# Mutating an antibody Fv against a DUF4936 family protein

The target is a DUF4936 family protein from Oxalobacteraceae.

Target sequence: MDLYIYYRVGTAQAISLFGKIKGVQAMLQARLGIAGALKRRPGEQDGLQTWMEIYPDIPPAQADAFSRTLAQALADCGAADLISGERHVEQFEDVAPCA

Starting heavy (HC) and light (LC) chains, each numbered sequentially: VH: EVQLQQSGAELVKPGASVKLSCKASGYKSTDFRLHWVKQRPGRGLEWIGRIYSKYDLTKYNEKFKSKATLTVDKPSSTAYMQLSSLTSEDSAVYYCARRDKSDKGFYYYWGQGTTLTVSS VL: QAVVTQESALTTSPGETVTLTCRSSTGAITDSDLPNWVQEKPDHLFTGLIGGTSNRVPGVPARFSGSLIGNKAALTITGAQTEDEAIYFCALLYDSALVFGGGTKLTVL

Folding the sequences together gives this model.
């Protein structure tokens, strides 16, 4: 199961948020073996950037625990406070059209 | 418009516990960030802790870690703070300050405060 | 732990511009510290004014503005009014913890 998580961040908060997100992603990879990626939409709109966190290949039995661990780490380091507006979480799985 | 309504004044005896509430009105957010703050005359403002309504994620000032317990009820948009083993040092005005999950301005709305008096 | 320092008291007159400041013991205040300003009026009436350095809370009069000046956060009241007599607190957010200044008593005479 893959998580796609997107939100807006002001340019003034972006450098600090980047460091915090990359730190949390490194910790999650070391402790849980789940690699994360961080992308952004090119450019900005109204002084805001759009960022996407991507966590592929989460075992289904671990999905809730991973989401809670991620949320806890982001809250504790203050990353959760630096975004503008809501953090949107989308879950996707592989399409299996031929069964 | 967001409004925060805190529970009424409390007069309690030393050694008791009390549960203070902070209810938001208005349909703006299903999730929120909420801080609790203590004010005593001449002592300024002290941060007690915060709770994020998603996953009930708490963080406490170490001074209050054994005094306060923060909880939320998301369906009613209500945050709670329980204070245990009350002493006269707990006599204060307690505020909640809330930033909604959808907020883009990084600002907080404040409740009207709850006065707690601990008296023998 | 960080210590946030404000002027203890300031005096101004109606129509004047006054600036309140907020300093952190950890260094220069940045936009990532999410400086915010709160007004306290008599009977413990708290009103959020500014968040994220300069973002005015909806309904707050336009005479209130926030900024960074040098290493400090600042609240400026342009054209102070007698009802602006209050205590003003700044707060910074360090790793999800709010750290308050001691408050500035503003007198408008």
């Amino acid at each position: 199961m893959d998580l796609y998580i997107y939100y807006r961040v002001g340019t003034a908060q972006a450098i600090s948020l980047f460091g915090k997100i990359k730190g949390v992603q490194a910790m999650l990879q070391a402790r849980l073996g789940i690699a994360g990626a961080l992308k952004r939409r090119p450019g900005e709109q109204d002084g805001l950037q759009t960022w996407m966190e991507i966590y592929p290949d989460i075992p289904p039995a671990q999905a809730d625990a991973f989401s809670r661990t991620l949320a806890q780490a982001l809250a504790d380091c203050g990353a959760a406070d630096l975004i503008s507006g809501e953090r949107h979480v989308e879950q996707f799985e592989d399409v299996a059209p031929c069964a | 418009e967001v409004q925060l309504q805190q529970s009424g004044a409390e007069l309690v005896k030393p050694g008791a516990s009390v549960k203070l509430s902070c209810k938001a009105s208005g349909y703006k957010s299903t999730d929120f960030r909420l801080h609790w703050v203590k004010q005593r005359p001449g002592r300024g403002l002290e941060w007690i802790g915060r709770i994020y309504s998603k996953y009930d994620l708490t963080k406490y000032n170490e001074k209050f870690k054994s005094k306060a317990t923060l909880t939320v009820d998301k369906p009613s948009s209500t945050a709670y703070m329980q204070l245990s083993s009350l002493t006269s040092e707990d006599s204060a005005v307690y505020y909640c300050a809330r930033r909604d999950k959808s907020d883009k301005g990084f600002y907080y709305y404040w409740g009207q405060g709850t006065t707690l008096t601990v008296s023998s | 732990q960080a210590v946030v320092t404000q002027e203890s008291a300031l005096t101004t007159s109606p129509g004047e511009t006054v600036t309140l400041t907020c300093r952190s013991s950890t260094g220069a205040i940045t936009d990532s510290d999410l400086p915010n300003w709160v007004q306290e009026k008599p009977d413990h009436l708290f009103t959020g004014l500014i968040g994220g350095t300069s973002n005015r809370v909806p309904g707050v009069p336009a005479r209130f503005s926030g900024s960074l000046i040098g290493n400090k956060a600042a609240l400026t009241i342009t054209g102070a009014q007698t009802e602006d007599e209050a205590i003003y607190f700044c707060a910074l957010l360090y790793d999800s913890a709010l750290v308050f200044g001691g408050g500035t008593k503003l007198t408008v005479l």

Every structure and binding effect described here was computed, not measured.

## Trial 1: HC F106Q/LC S96L

HC F106Q/LC S96L gave a far poorer predicted binder than the starting design, the first template. HC Phe106 had rested against target Gln13, Leu82 and Ile83, and LC Ser96 had hydrogen-bonded to target Asp81. The variant could not be placed reliably, leaving its contacts unknown.

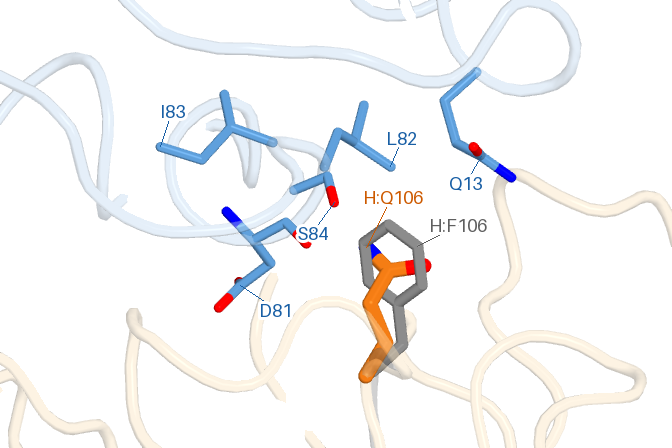
HC F106Q, overlaid on the template's pose near target Gln13, Leu82 and Ile83, with the old side chain gray, the new orange and the target blue. Dashes in these pictures mark polar contacts in a single prediction; the text goes by what most predictions agree on, which may be fewer bonds.

## Trial 2: HC K59R/LC D95E/LC S96T

With HC K59R/LC D95E/LC S96T, the modelled interface deteriorated sharply. HC Lys59 had bonded to the target's Asp76 backbone, and LC Asp95 had paired with target Lys20. Although all three mutations were conservative, no dependable pose emerged.

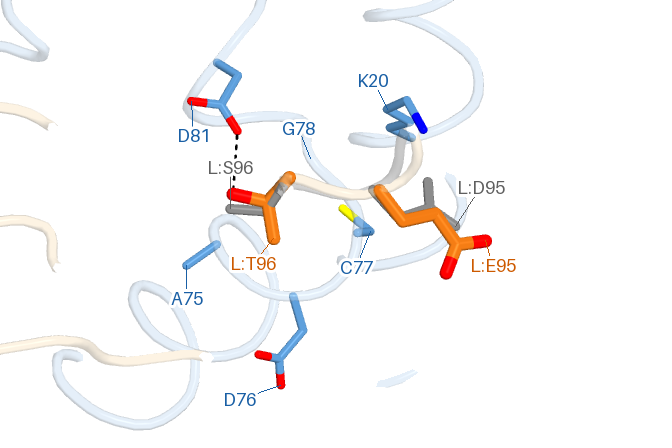
LC S96T and D95E beside target Lys20, Cys77 and Asp81.

## Trial 3: HC L57G/LC S96N

HC L57G/LC S96N was far inferior by the score. Glycine removed the side chain that had covered the target helix at Ala71, Gln72 and Ala75, while asparagine enlarged LC position 96. The pose was too uncertain to implicate either.

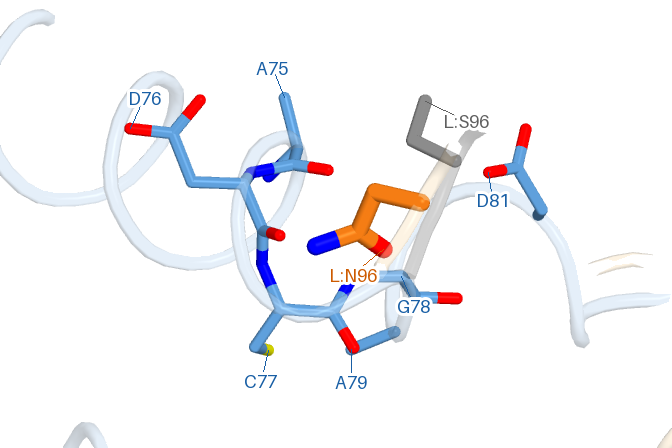
LC S96N, overlaid on the template's pose near target Gly78 and Asp81.

## Trial 4: HC R50K/LC S32G

HC R50K/LC S32G made a poorer predicted binder. HC Arg50 had engaged target Asp76 and the Ala75 backbone, whereas lysine paired with target Asp81 instead. LC position 32 only grazed the target before and after, so the rerouted charge seems the likelier cause.

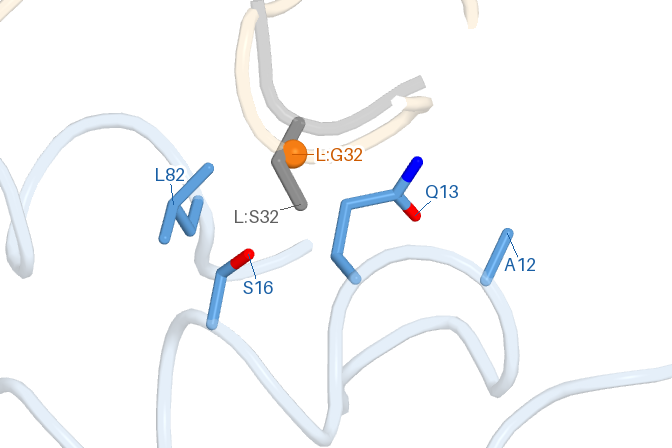
LC S32G near target Ala12, Gln13, Ser16 and Leu82.

## Trial 5: HC K104Y/F106Y

HC K104Y/F106Y improved the modelled interface and became the template. In CDR-H3, Lys104 had merely brushed target Ser84; tyrosine lay against target Arg8, Leu48, Ser84 and Gly85. HC Tyr106 kept a ring against target Gln13 and Leu82 and added hydrogen bonds to the Gly10 and Leu82 backbones. Together, these gains apparently outweighed the salt bridges lost by HC Arg33 and Arg50.

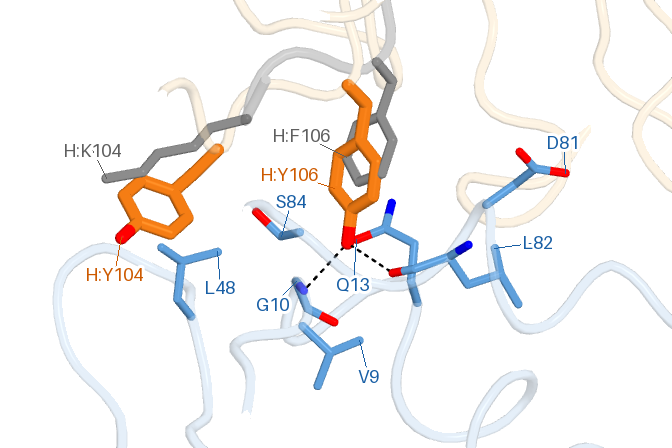
HC K104Y and F106Y among target Gly10, Gln13, Leu48, Leu82 and Ser84.

## Trial 6: HC L57F

HC L57F left the score essentially unchanged, and the template stayed. The CDR-H2 ring kept leucine's contacts with target Ala71 and Gln72 and reached Arg68. Lost contacts elsewhere, including HC Lys101's salt bridge to target Glu86, may have offset this.

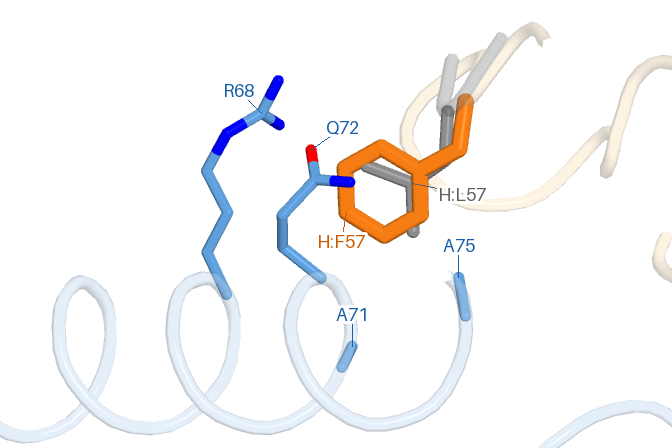
HC L57F beside target Arg68, Ala71, Gln72 and Ala75.

## Trial 7: HC Y55W/HC Y104T/LC L34T

The modelled interface deteriorated greatly under HC Y55W/HC Y104T/LC L34T. HC Trp55 covered the same helical patch as tyrosine but lost a backbone hydrogen bond to target Arg68. HC Thr104 retained only its backbone bond to target Ser84, and LC Thr34 gave up leucine's close fit against target Gln13, Asp81 and Leu82. The smaller side chains plausibly buried too little surface.

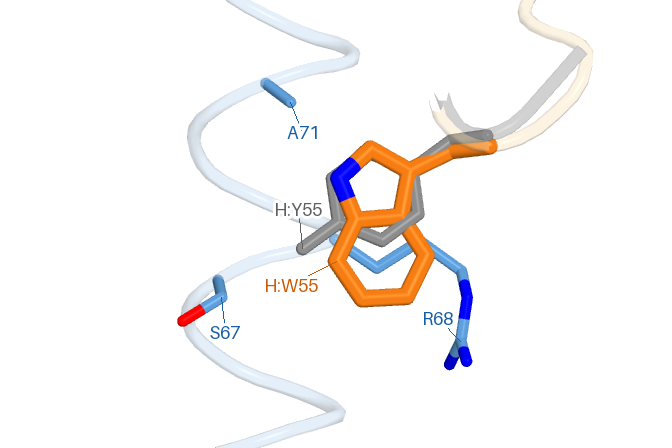
HC Y55W beside target Ser67, Arg68 and Ala71.

## Trial 8: HC L57K

HC L57K alone produced a much poorer predicted binder. Lysine gained a salt bridge to target Asp76 but left Ala71, and neighboring HC Tyr55 lost contact with target Ser67 and Arg68. Nonpolar cover on this helix seems to matter more than an added ion pair.

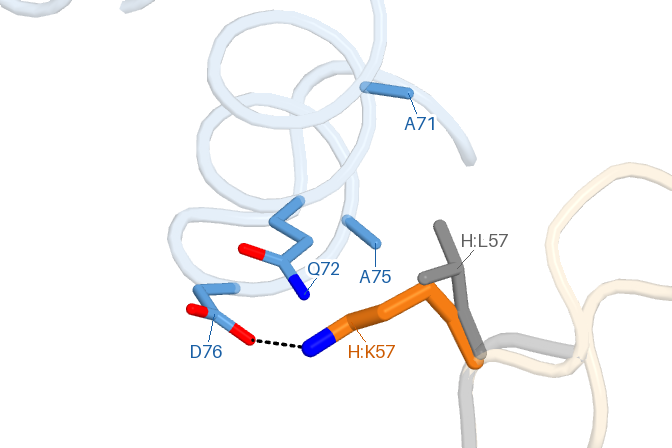
HC L57K beside target Ala71, Gln72, Ala75 and Asp76.

## Trial 9: HC L57H/LC L34T

By the score, HC L57H/LC L34T was markedly inferior. Both mutations swapped an interface leucine for something more polar, which may have weakened packing, though no trustworthy pose was available to check.

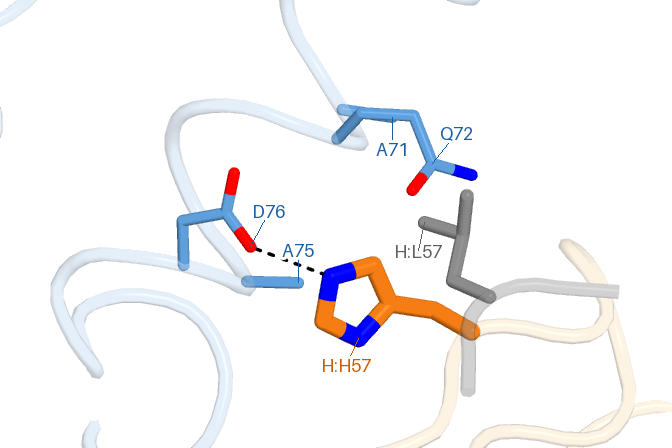
HC L57H near target Ala71, Gln72 and Ala75.

## Trial 10: HC Y104W/Y106R

HC Y104W/Y106R was a far poorer predicted binder. Despite its size, HC Trp104 no longer contacted target Arg8 or Leu48. HC Arg106 hydrogen-bonded to target Asp81, Leu82 and Ser84, but lost the Gly10 bond and the ring's packing against Leu82. Salt bridges regained elsewhere did not compensate, suggesting that shape matters here.

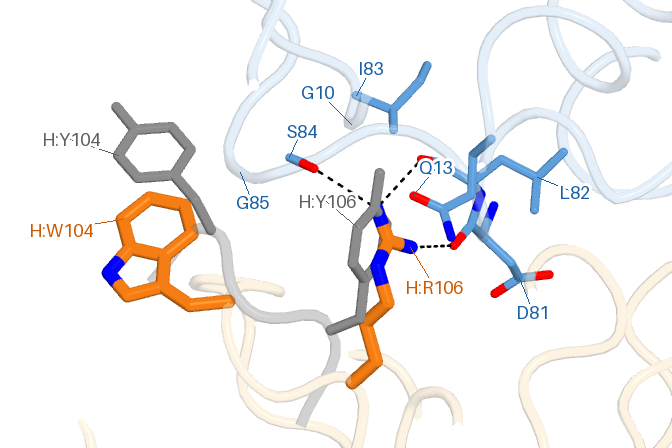
HC Y104W and Y106R among target Gly10, Asp81, Leu82, Ser84 and Gly85.

## Trial 11: HC D31N

After HC D31N, the modelled interface was about as good as before, so the mutation was dropped. In CDR-H1, asparagine replaced a like-charge encounter with target Glu86 by a hydrogen bond. HC Lys101 lost its salt bridge to that glutamate, perhaps cancelling the benefit.

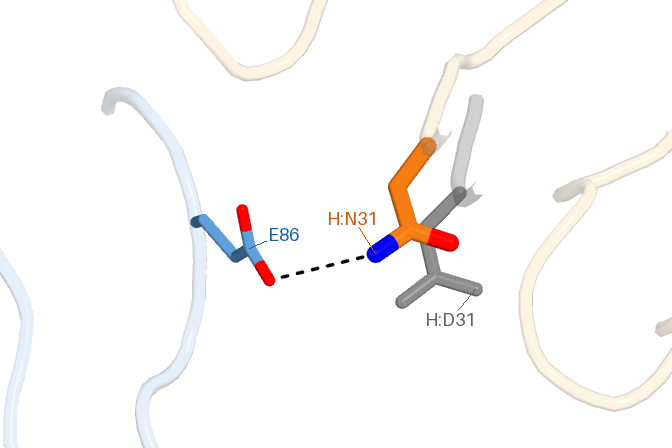
HC D31N beside target Glu86.

## Trial 12: LC L34F/S96A

LC L34F/S96A came out far inferior by the score. Phenylalanine added bulk where LC Leu34 had met target Gln13, Asp81 and Leu82, and alanine removed LC Ser96's hydroxyl. Without a credible pose, the cause remained open.

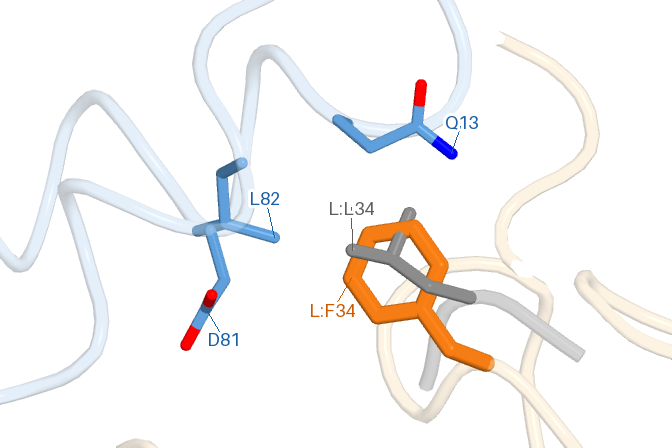
LC L34F near target Gln13, Asp81 and Leu82.

## Trial 13: HC Y104D/Y106F

HC Y104D/Y106F caused the modelled interface to deteriorate. HC Asp104 stayed by target Ser84 and Gly85 but did not reach Arg8 or Leu48. Lacking a hydroxyl, HC Phe106 lost the bonds to the target's Gly10 and Leu82 backbones. Either loss could have contributed.

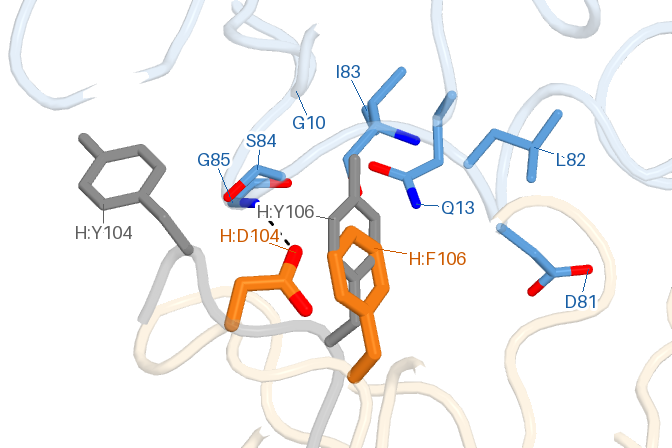
HC Y104D and Y106F among target Gly10, Gln13, Leu82, Ser84 and Gly85.

## Trial 14: HC L57F/LC S32G/LC S96G

HC L57F/LC S32G/LC S96G yielded a better predicted binder and became the template. HC Phe57 spanned target Arg68, Ala71, Gln72 and Ala75. Both glycines touched the target only lightly, and LC Gly96 gave up serine's bond to target Asp81, while LC Asp95 regained target Lys20 and Cys77. Since L57F alone had been neutral, one or both glycines probably helped, perhaps by letting the light-chain loops settle.

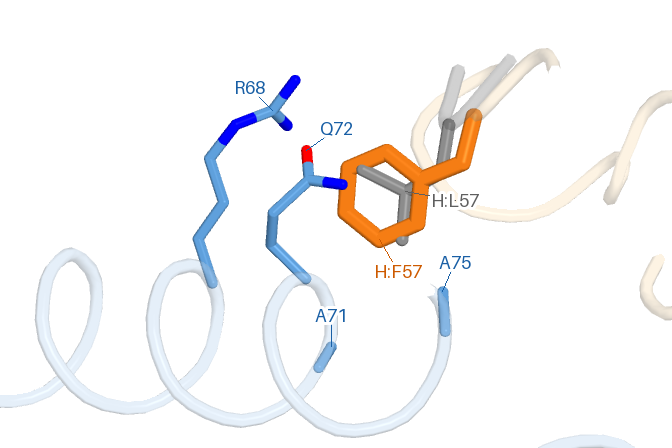
HC L57F against target Arg68, Ala71, Gln72 and Ala75.

## Trial 15: HC R33F

HC R33F was superior by the score and was carried forward. Arginine had bonded to the target's Ala80 backbone and paired with Asp81; phenylalanine lay against both residues instead. HC Ser29, Lys54 and Lys101 gained hydrogen bonds to target Glu86, Arg87 and Ala80, respectively. The ring may have freed the Ala80 backbone for lysine while avoiding the cost of burying a charge.

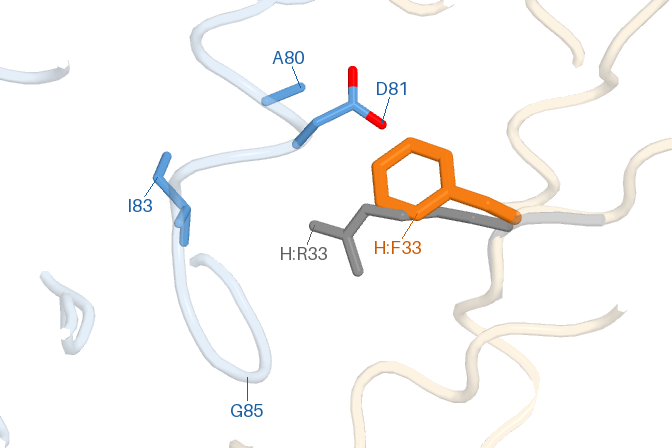
HC R33F beside target Ala80 and Asp81.

## Trial 16: HC K101M

HC K101M made no appreciable difference to predicted binding and was not kept. Methionine lost lysine's hydrogen bonds to the target's Ala80, Ile83 and Gly85 backbones, but preserved the packing against Gly85 and Glu86 and the main-chain bond to Glu86. The charged tip therefore seemed dispensable.

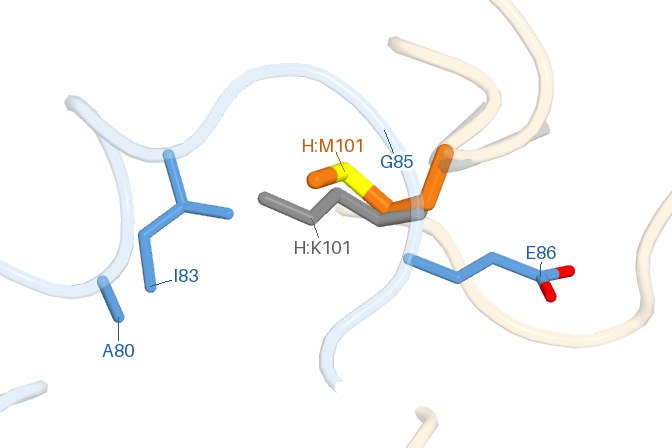
HC K101M beside target Ala80, Ile83, Gly85 and Glu86.

## The final design

The best design, from trial 15, carried HC R33F/L57F/K104Y/F106Y and LC S32G/S96G. It was a far better predicted binder than the start, with a confidently modelled interface.

Final sequences: VH: EVQLQQSGAELVKPGASVKLSCKASGYKSTDFFLHWVKQRPGRGLEWIGRIYSKYDFTKYNEKFKSKATLTVDKPSSTAYMQLSSLTSEDSAVYYCARRDKSDYGYYYYWGQGTTLTVSS VL: QAVVTQESALTTSPGETVTLTCRSSTGAITDGDLPNWVQEKPDHLFTGLIGGTSNRVPGVPARFSGSLIGNKAALTITGAQTEDEAIYFCALLYDGALVFGGGTKLTVL

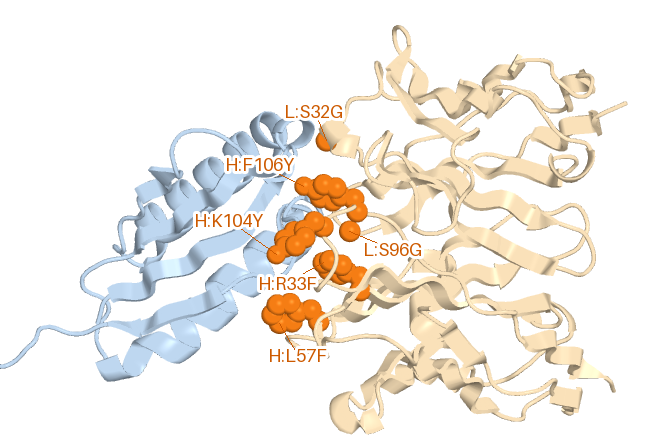
The final complex, with the target pale blue, the binder pale orange and the mutated side chains as orange spheres.

## What this target wants

The predictions favor aromatic cover of the target's Ala80 to Glu86 stretch and its surroundings: phenylalanine at HC 33 over Ala80 and Asp81, tyrosine at HC 104 reaching Arg8 and Leu48, and tyrosine at HC 106 bonding to the Gly10 and Leu82 backbones. The tyrosines were only tested together. Along the target helix around Ala71, the models favor leucine or phenylalanine at HC 57, with Tyr55 retained beside it.

The best model also kept HC Arg99 and Lys101 bonded to the target backbone, LC Leu34 against target Leu82, and LC Asp95 paired with target Lys20. Glycine was accommodated at LC 32 and 96.

The predictions argue against lysine at HC 57 and against trading packing for salt bridges. Replacing LC Leu34, or putting anything larger than serine at LC 96, also looks risky, although those mutations always came with others.